# Antibody Fv variants against a phage helix-turn-helix protein

The surface covered by this antibody Fv ran across several helices and their neighbouring loops, mixing leucines and tyrosines with basic, acidic and polar side chains. It belonged to a helix-turn-helix DNA binding domain protein from unclassified Caudoviricetes.

Target sequence: MGLVPLPSDDEVVKAWREHGKNNSATARALGVNESTIRKVIVRATGRTPRPYKRLPLAGAQLYGAYLKEGGDCHSVGRLARRYGVKPQSVRAALRRYLDRVDPVN

Starting design: VH: EVQLVESGGGLVQPGGSLRLSCAASGFIFSLNDMNWVRQAPGKGLEWVGQISITLLGGTTHYAESVKGRFTISRDDSKNSLYLQMNSLKTEDTAVYYCARYYIFDNGLDYWGQGTTVTVSS VL: DIVMTQTPLSLSVTPGQPASISCKSSQSLVTEYVDGVLNWVLQKPGQSPQRLIYEISNRSSGVPDRFSGSGSGTDFTLKISRVEAEDVGVYYCMQVLNSITFGQGTKLEIK

The predicted pose of the binder on its target:
């Protein structure tokens, strides 16, 4: 008996994009080890995928960090990189905070 | 309701000066970056500059075409944005809009009605 | 500066037919760390500009679902699935990655 044939690089990249660029979720969806996903992603894209994790700051703390970084789209990007999350996650958390402060938004 | 109302436009000779105002209401002005955008007659939109919130030092940035001649300021106690225009040129003739930049959207979500500046001999 | 190039600059459409407007940036607007910095603005005849689409594909409040935005990298598209008379105006793409720059505008007319 052999193992189930490994999916192609293209199949892996497609599934990876479909699963939010999450190596673990992609591995579960394809039935292969996460290390296999990581190797394929590095091979196919030329870079190590960033892990996704929960943002450790919220509310006023996050807004303060955002301001300290310069208060622009690049500040969001730097925070996202620092904490290993997507930029959209940082914007969503900032949106939740600012909506509480000014509901007209 | 959110409102942005520009004022202070008019006819001015080349080399002259003019100060535009933008009165804001319906949102917390001090939490938002503000921008000036202009439109020459029959032409497209051109960004003029922005001012950050006071907590970030009220830092300003300008388009190259106006740098050194125009100054953006804000007065959060009056919910007002200003554009001081000096050394005006005929190519500065335009409708001037103020617009709010919103972090949630990475964009200009509210625009005023505009005020017209005509620079002519 | 990031240059935004729109095509076409003028578009005449029979009511009920689709329309498509291309916007190309001189630099990528989507990176690993920055995204959602492309907007579409509509200026109807005699009116101030108004936001139509933000963050590439999100419709502003009150914008009909016949409008859709898409794209990535340097290539972005605004589509109108069925043009109506009220859609007449000038459409601008706009980037906010570095400063703010607009495309030249695309004038949409009904033929």
């Amino acid at each position: 008996m052999g193992l189930v044939p490994l999916p192609s690089d293209d199949e892996v990249v497609k599934a990876w994009r479909e699963h939010g660029k999450n190596n673990s979720a992609t591995a579960r969806a394809l039935g292969v080890n996460e290390s296999t996903i990581r190797k394929v992603i590095v091979r196919a894209t030329g870079r190590t995928p960033r892990p996704y994790k929960r943002l450790p700051l919220a509310g006023a703390q996050l807004y303060g960090a955002y301001l300290k970084e310069g208060g622009d789209c690049h500040s969001v990007g730097r925070l996202a990189r620092r904490y290993g999350v997507k930029p959209q996650s940082v914007r969503a958390a900032l949106r939740r905070y600012l909506d509480r402060v000014d509901p007209v938004n | 309701e959110v409102q942005l109302v520009e004022s202070g436009g008019g006819l001015v000779q080349p080399g002259g000066s003019l100060r535009l105002s933008c009165a804001a209401s319906g949102f917390i002005f001090s939490l938002n970056d503000m921008n000036w955008v202009r439109q020459a007659p029959g032409k497209g939109l051109e960004w003029v500059g922005q001012i950050s919130i006071t907590l970030l030092g009220g830092t300003t940035h300008y388009a190259e075409s106006v740098k050194g001649r125009f100054t953006i300021s804000r007065d959060d106690s009056k919910n007002s944005l200003y554009l001081q225009m000096n050394s005006l040129k005929t190519e500065d003739t335009a409708v001037y809009y103020c617009a709010r930049y919103y972090i949630f959207d990475n964009g200009l979500d509210y625009w005023g009605q505009g005020t017209t500046v005509t620079v002519s001999s | 500066d990031i240059v935004m190039t729109q095509t076409p600059l003028s578009l005449s459409v029979t009511p009920g037919q689709p329309a498509s407007i291309s916007c190309k940036s001189s630099q990528s607007l989507v990176t690993e760390y920055v995204d959602g910095v492309l907007n579409w603005v509509l200026q109807k005849p005699g009116q101030s500009p108004q936001r139509l689409i933000y963050e590439i594909s999100n419709r502003s409040s009150g914008v009909p679902d016949r409008f859709s935005g898409s794209g990535s990298g340097t290539d972005f598209t605004l589509k109108i699935s069925r043009v109506e008379a009220e859609d007449v105006g000038v459409y601008y793409c706009m980037q906010v990655l570095n400063s703010i720059t607009f495309g030249q505008g695309t004038k949409l007319e009904i033929k």

Every structure and every statement about binding here came from computation rather than experiment. HC and LC mark the binder's heavy and light chains, numbered sequentially rather than by an antibody scheme. Each design was made from, and compared with, the best one so far, called the template.

## HC p.Leu56Met/p.Phe104Trp

The first design changed HC Leu56 in CDR-H2 and HC Phe104 in CDR-H3. Their contacts were unknown because the starting Fv could not be placed reliably on the target. The pair was predicted to diminish binding and was dropped. Placement stayed uncertain, and neither mutation could be blamed alone.

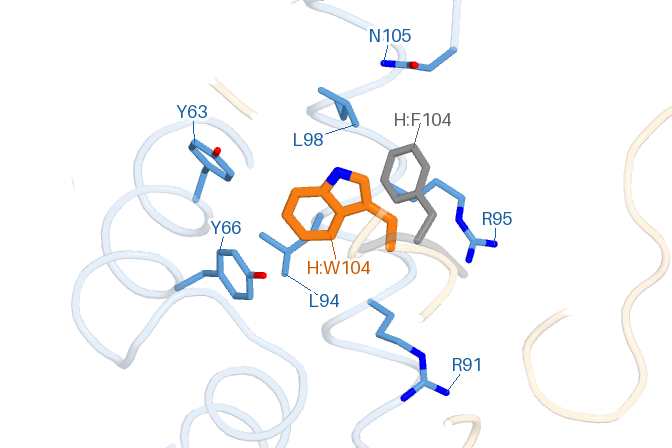
HC p.Phe104Trp is shown with the old side chain in gray, the new one in orange, and target Tyr63, Tyr66, Arg91, Leu94, Arg95, Leu98 and Asn105 in blue. These views use one predicted model apiece and draw its polar contacts as dashes; only those that persist from model to model count as bonds in the text.

## LC p.Leu97Ser

A small polar serine replaced LC Leu97 in CDR-L3, whose partners were likewise unknown. This design scored below the template and was set aside. It had no dependable binding geometry either, so contacts could not explain the result.

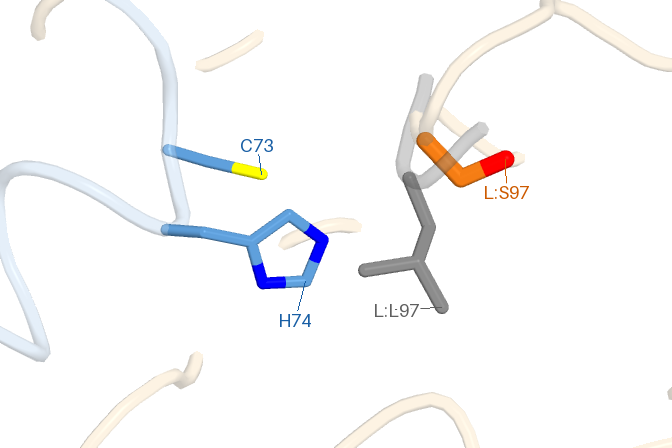
LC p.Leu97Ser is shown with target Cys73 and His74.

## HC p.Asn32Tyr

HC Asn32 in CDR-H1, also without assignable contacts, became tyrosine. The design was predicted to bind better and became the template. The Fv now took a defined position, with HC Tyr32 lying against target Leu98 and Asp102 and hydrogen bonding to target Asp102 and Asn105. Tyrosine probably suited this junction of helix and loop by offering both a ring for packing and a hydroxyl for polar partners.

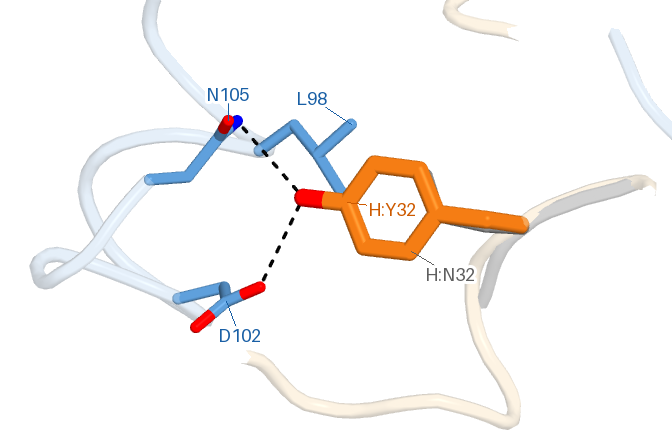
HC p.Asn32Tyr is shown with target Leu98, Asp102 and Asn105, the old binder overlaid on the new pose.

## HC p.Leu55Ala

HC Leu55 in CDR-H2, which rested against target Leu67, was trimmed to alanine. The mutation was predicted to boost binding and was carried forward. The alanine had no lasting partner, LC Val30 left target His19, and LC Glu32 lost its backbone hydrogen bond with target Gly20. These losses did not explain the improvement.

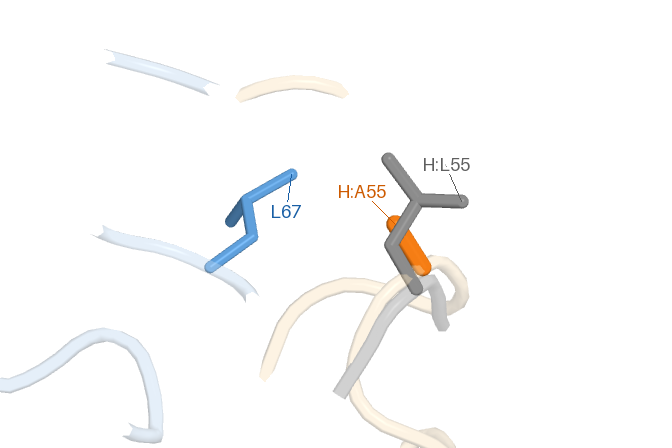
HC p.Leu55Ala is shown with target Leu67.

## HC p.Tyr32Ala

Alanine replaced HC Tyr32, which in this template leaned on target Asp102 and hydrogen bonded to it. The design scored far below the template, so tyrosine stayed. Alanine made no stable contact. HC Leu31 and HC Tyr102 also came away from target Leu98, and HC Tyr102 lost its hydrogen bond to target Asp99, although LC Val37 gained contact with target Cys73. The ring at HC position 32 seemed to support the surrounding interface too.

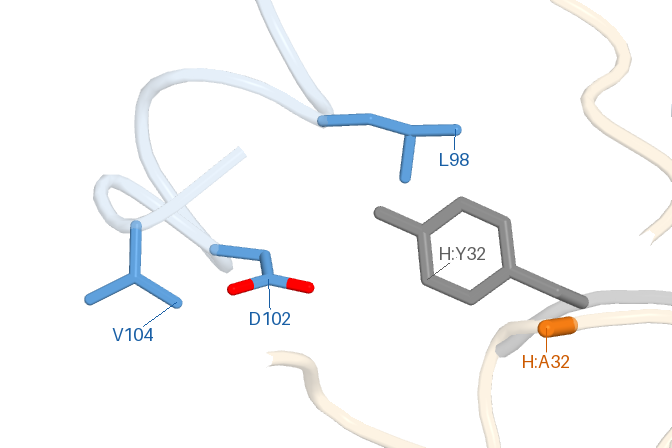
HC p.Tyr32Ala is shown with target Leu98, Asp102 and Val104.

## HC p.Arg100Leu

HC Arg100, at the base of CDR-H3, only grazed target Val104 before it was changed to leucine. The resulting Fv was predicted to bind far worse and was discarded. Leucine did not hold any contact with the target. So small a loss hardly explained the outcome, and the arginine may have helped to shape the loop or complement nearby acidic residues.

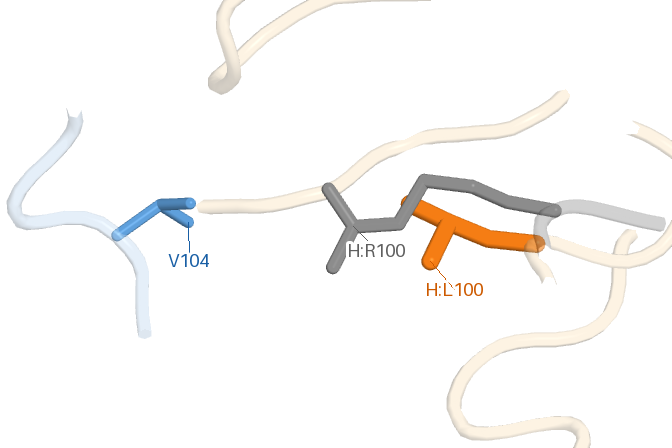
HC p.Arg100Leu is shown with target Val104.

## HC p.Leu56Tyr

Tyrosine took the place of HC Leu56, which nestled against target Leu67, Gly70 and Gly71. This was predicted to diminish binding greatly, and leucine was retained. The Fv could no longer be positioned with confidence. A long, rigid ring with a polar tip may have fitted poorly where the target helix gave way to a glycine loop.

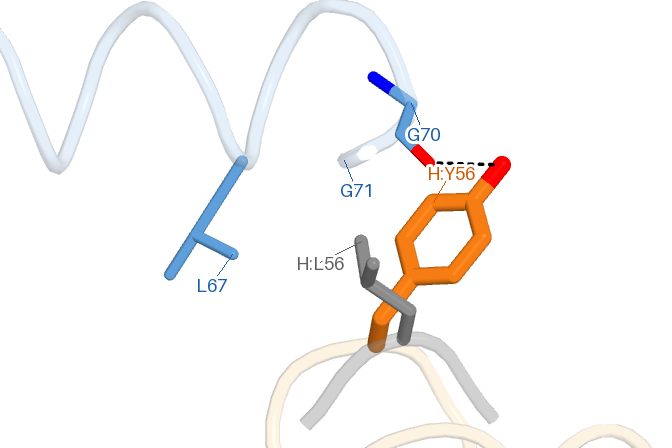
HC p.Leu56Tyr is shown with target Leu67, Gly70 and Gly71.

## HC p.Tyr32Asp

HC Tyr32, still packed and hydrogen bonded against target Asp102, was exchanged for aspartate. Scoring far below the template, this design was not kept. No reliable complex emerged. Aspartate presumably gave up the ring's packing while bringing a negative charge toward an acidic target residue.

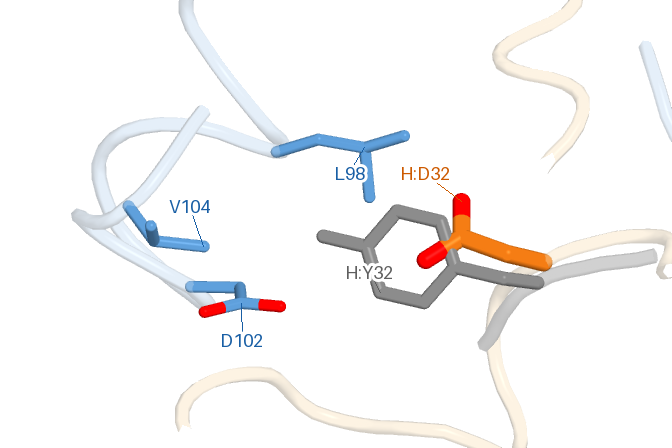
HC p.Tyr32Asp is shown with target Leu98, Asp102 and Val104.

## HC p.Ile103Phe

HC Ile103 in CDR-H3, in contact with target Tyr66, Asp72 and Cys73, was enlarged to phenylalanine. The design was predicted to bind much worse, leaving the template unchanged. Its position on the target became uncertain, possibly because the site had too little room for an aromatic ring.

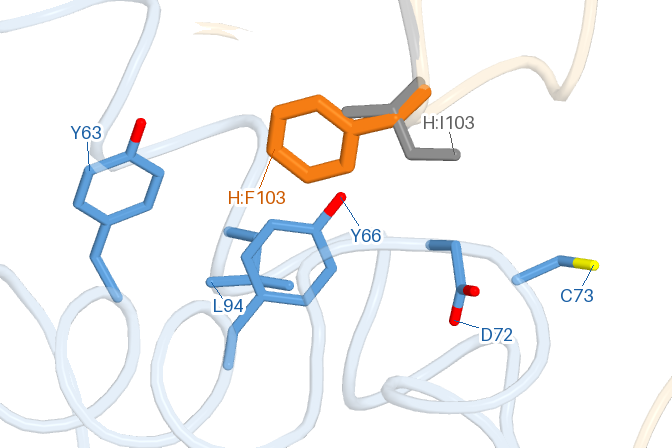
HC p.Ile103Phe is shown with target Tyr63, Tyr66, Asp72, Cys73 and Leu94.

## LC p.Leu97Asn

LC Leu97, whose backbone hydrogen bonded to target His74, became asparagine. The mutation was predicted to diminish binding and was dropped. Asparagine also hydrogen bonded to target His74, but the Fv shifted. LC Val30 left target Ala25, LC Thr31 lost its backbone hydrogen bond to target Asn22, and LC Asp35 lost its salt bridge with target Arg28. Given the earlier serine result, leucine may have seated the light chain better than a polar residue could.

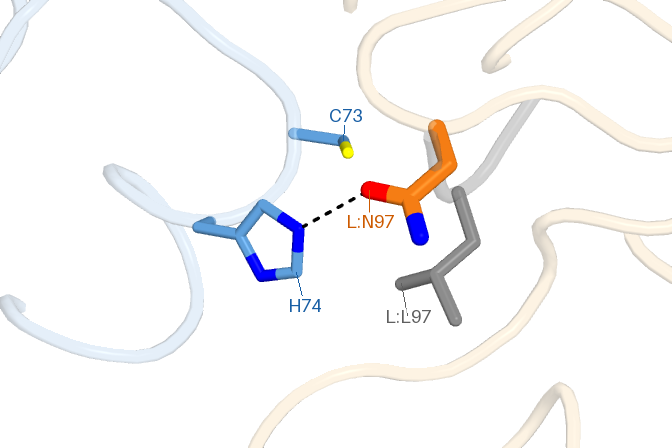
LC p.Leu97Asn is shown with target Cys73 and His74, the old binder overlaid on the new pose.

## HC p.Asp105Glu

HC Asp105 in CDR-H3, which formed a salt bridge with target Arg95, was lengthened to glutamate. Predicted binding was about the same, and the template stood. Glutamate lay against target Arg95 without the salt bridge. Elsewhere, LC Glu32 regained its backbone hydrogen bond with target Gly20, while LC Ser72 left target Ala29. Either the salt bridge mattered little or the changes offset one another.

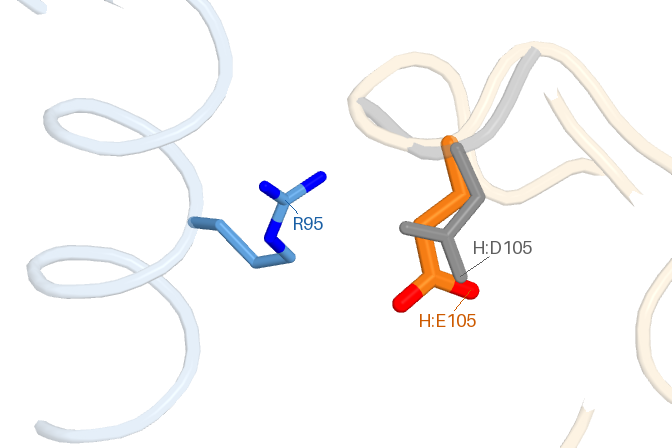
HC p.Asp105Glu is shown with target Arg95.

## HC p.Tyr102Trp

Tryptophan replaced HC Tyr102 in CDR-H3, which lay across target Arg95 and Leu98 and hydrogen bonded to target Asp99. The design scored far below the template and was discarded. Its binding geometry could not be resolved. The wider ring may have crowded the target helix, and it lacked the hydroxyl that had probably engaged target Asp99.

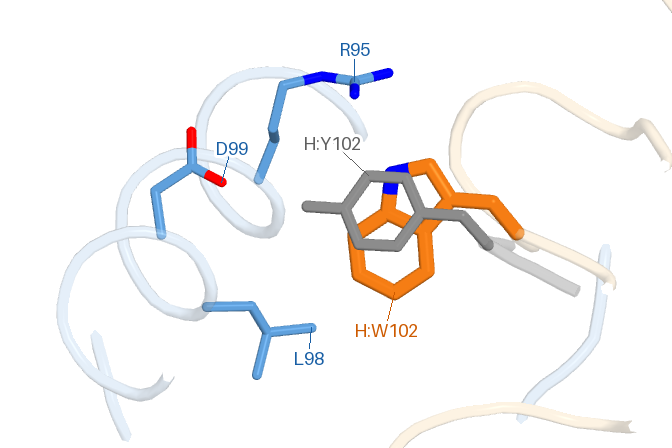
HC p.Tyr102Trp is shown with target Arg95, Leu98 and Asp99.

## HC p.Ser52Arg/p.Asp105Tyr

Arginine replaced HC Ser52 in CDR-H2, which had no consistent target partner, and tyrosine replaced HC Asp105, the salt-bridge partner of target Arg95. Together they scored above the template, and both were carried forward. HC Arg52 hydrogen bonded to the backbone of target Gly71, and HC Tyr105 rested on target Arg95. LC Val37 also met target Cys73, while LC Ser72 left target Ala29. The arginine's reach, the tyrosine's broad face or both could have helped, but neither mutation was tried alone.

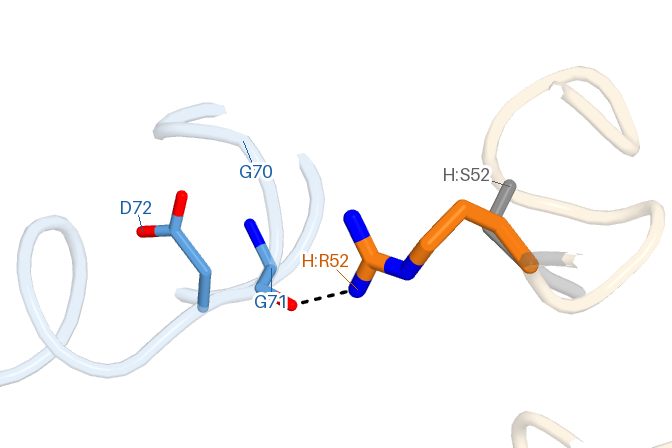
HC p.Ser52Arg is shown with target Gly70, Gly71 and Asp72.

## HC p.Tyr32Asp on the updated template

Aspartate again replaced HC Tyr32, which now touched target Leu98 and Asp102 and hydrogen bonded to target Asp102 and Asn105. The design was predicted to bind worse, so tyrosine remained. This time the complex could be modelled, and HC Asp32 sat close to target Asp102. That arrangement supported the idea that charge repulsion added to the cost of losing the ring.

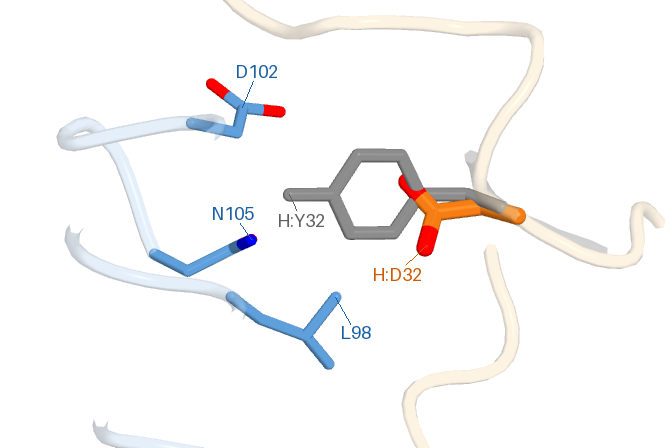
HC p.Tyr32Asp is shown with target Leu98, Asp102 and Asn105.

## LC p.Tyr33Asp

LC Tyr33 in CDR-L1, which leaned on target Gly77 and Arg81, became aspartate. The design scored roughly level with the template and was not adopted. Aspartate still touched target Gly77 and formed a salt bridge with target Arg81. Beside this basic residue, charge pairing apparently made up for the lost aromatic packing.

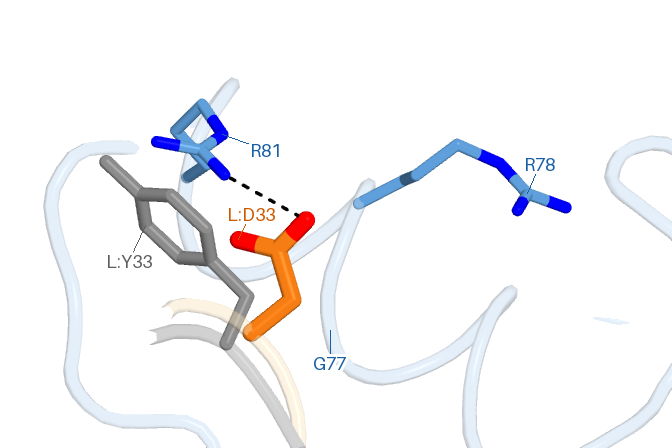
LC p.Tyr33Asp is shown with target Gly77, Arg78 and Arg81, the old binder overlaid on the new pose.

## HC p.Ile103Pro

Proline replaced HC Ile103, which sat against target Tyr66, Asp72 and Cys73. The mutation was predicted to boost binding and was kept. Proline rested on target Leu98 instead of the former partners. Its compact ring may have steadied CDR-H3 in a suitable shape, without the crowding suspected for phenylalanine.

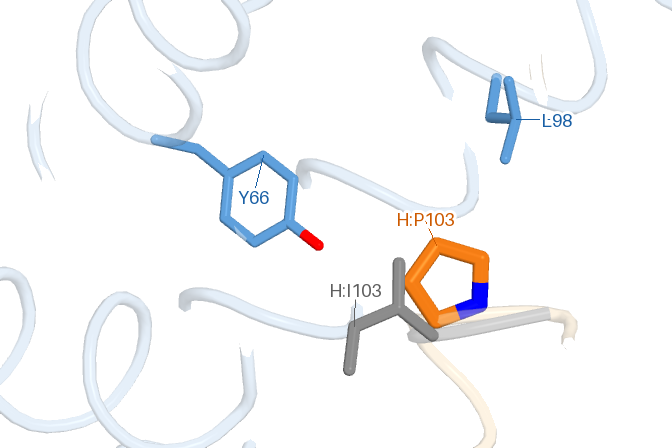
HC p.Ile103Pro is shown with target Tyr66 and Leu98, the old binder overlaid on the new pose.

## HC p.Asn32Tyr/p.Ser52Arg/p.Leu55Ala/p.Ile103Pro/p.Asp105Tyr

The best design of the series carried these five heavy-chain mutations and an unchanged light chain. It was predicted to bind far better than the starting Fv, and its interface was modelled with confidence.

Final design: VH: EVQLVESGGGLVQPGGSLRLSCAASGFIFSLYDMNWVRQAPGKGLEWVGQIRITALGGTTHYAESVKGRFTISRDDSKNSLYLQMNSLKTEDTAVYYCARYYPFYNGLDYWGQGTTVTVSS VL: DIVMTQTPLSLSVTPGQPASISCKSSQSLVTEYVDGVLNWVLQKPGQSPQRLIYEISNRSSGVPDRFSGSGSGTDFTLKISRVEAEDVGVYYCMQVLNSITFGQGTKLEIK

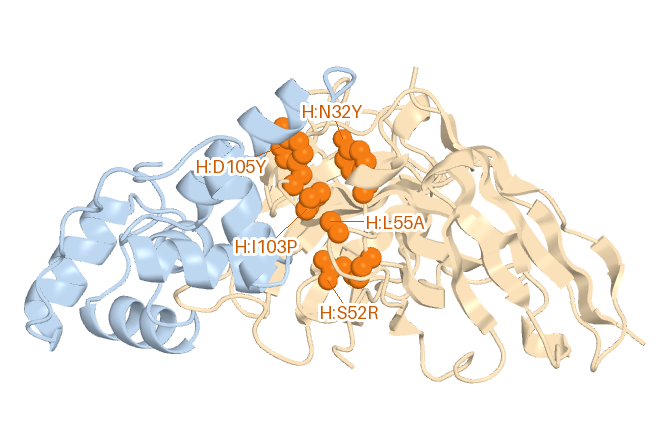
The whole final complex is shown with the target in pale blue, the binder in pale orange, and side chains that differ from the start as orange spheres.

## What the predictions favored

The modelled heavy-chain interface centred on target Leu98, which was surrounded by HC Leu31, Tyr32, Tyr102, Pro103 and Phe104. HC Phe104 also reached target Tyr63, Tyr66, Leu94 and Arg95. The predictions favored tyrosine at HC positions 32 and 102, combining packing with hydrogen bonds to target Asp102 and Asp99, respectively. They also favored proline at HC 103, alanine at HC 55, leucine at HC 56 beside the target's glycine loop, and arginine at HC 100, which finally hydrogen bonded to target Asn105. HC Arg52 and Tyr105 were supported only as a pair.

The light chain supplied acidic partners for the target's arginines: LC Glu32 paired with target Arg47, LC Asp35 with target Arg28 and Arg91, and LC Glu55 with target Arg91 and Arg95, although none of the three was varied. LC position 33 accepted either tyrosine or aspartate.

The predictions argued against alanine or aspartate at HC 32, leucine at HC 100, and small polar replacements for LC Leu97. Added aromatic bulk was also strongly disfavored, whether as tyrosine at HC 56, tryptophan at HC 102 or phenylalanine at HC 103.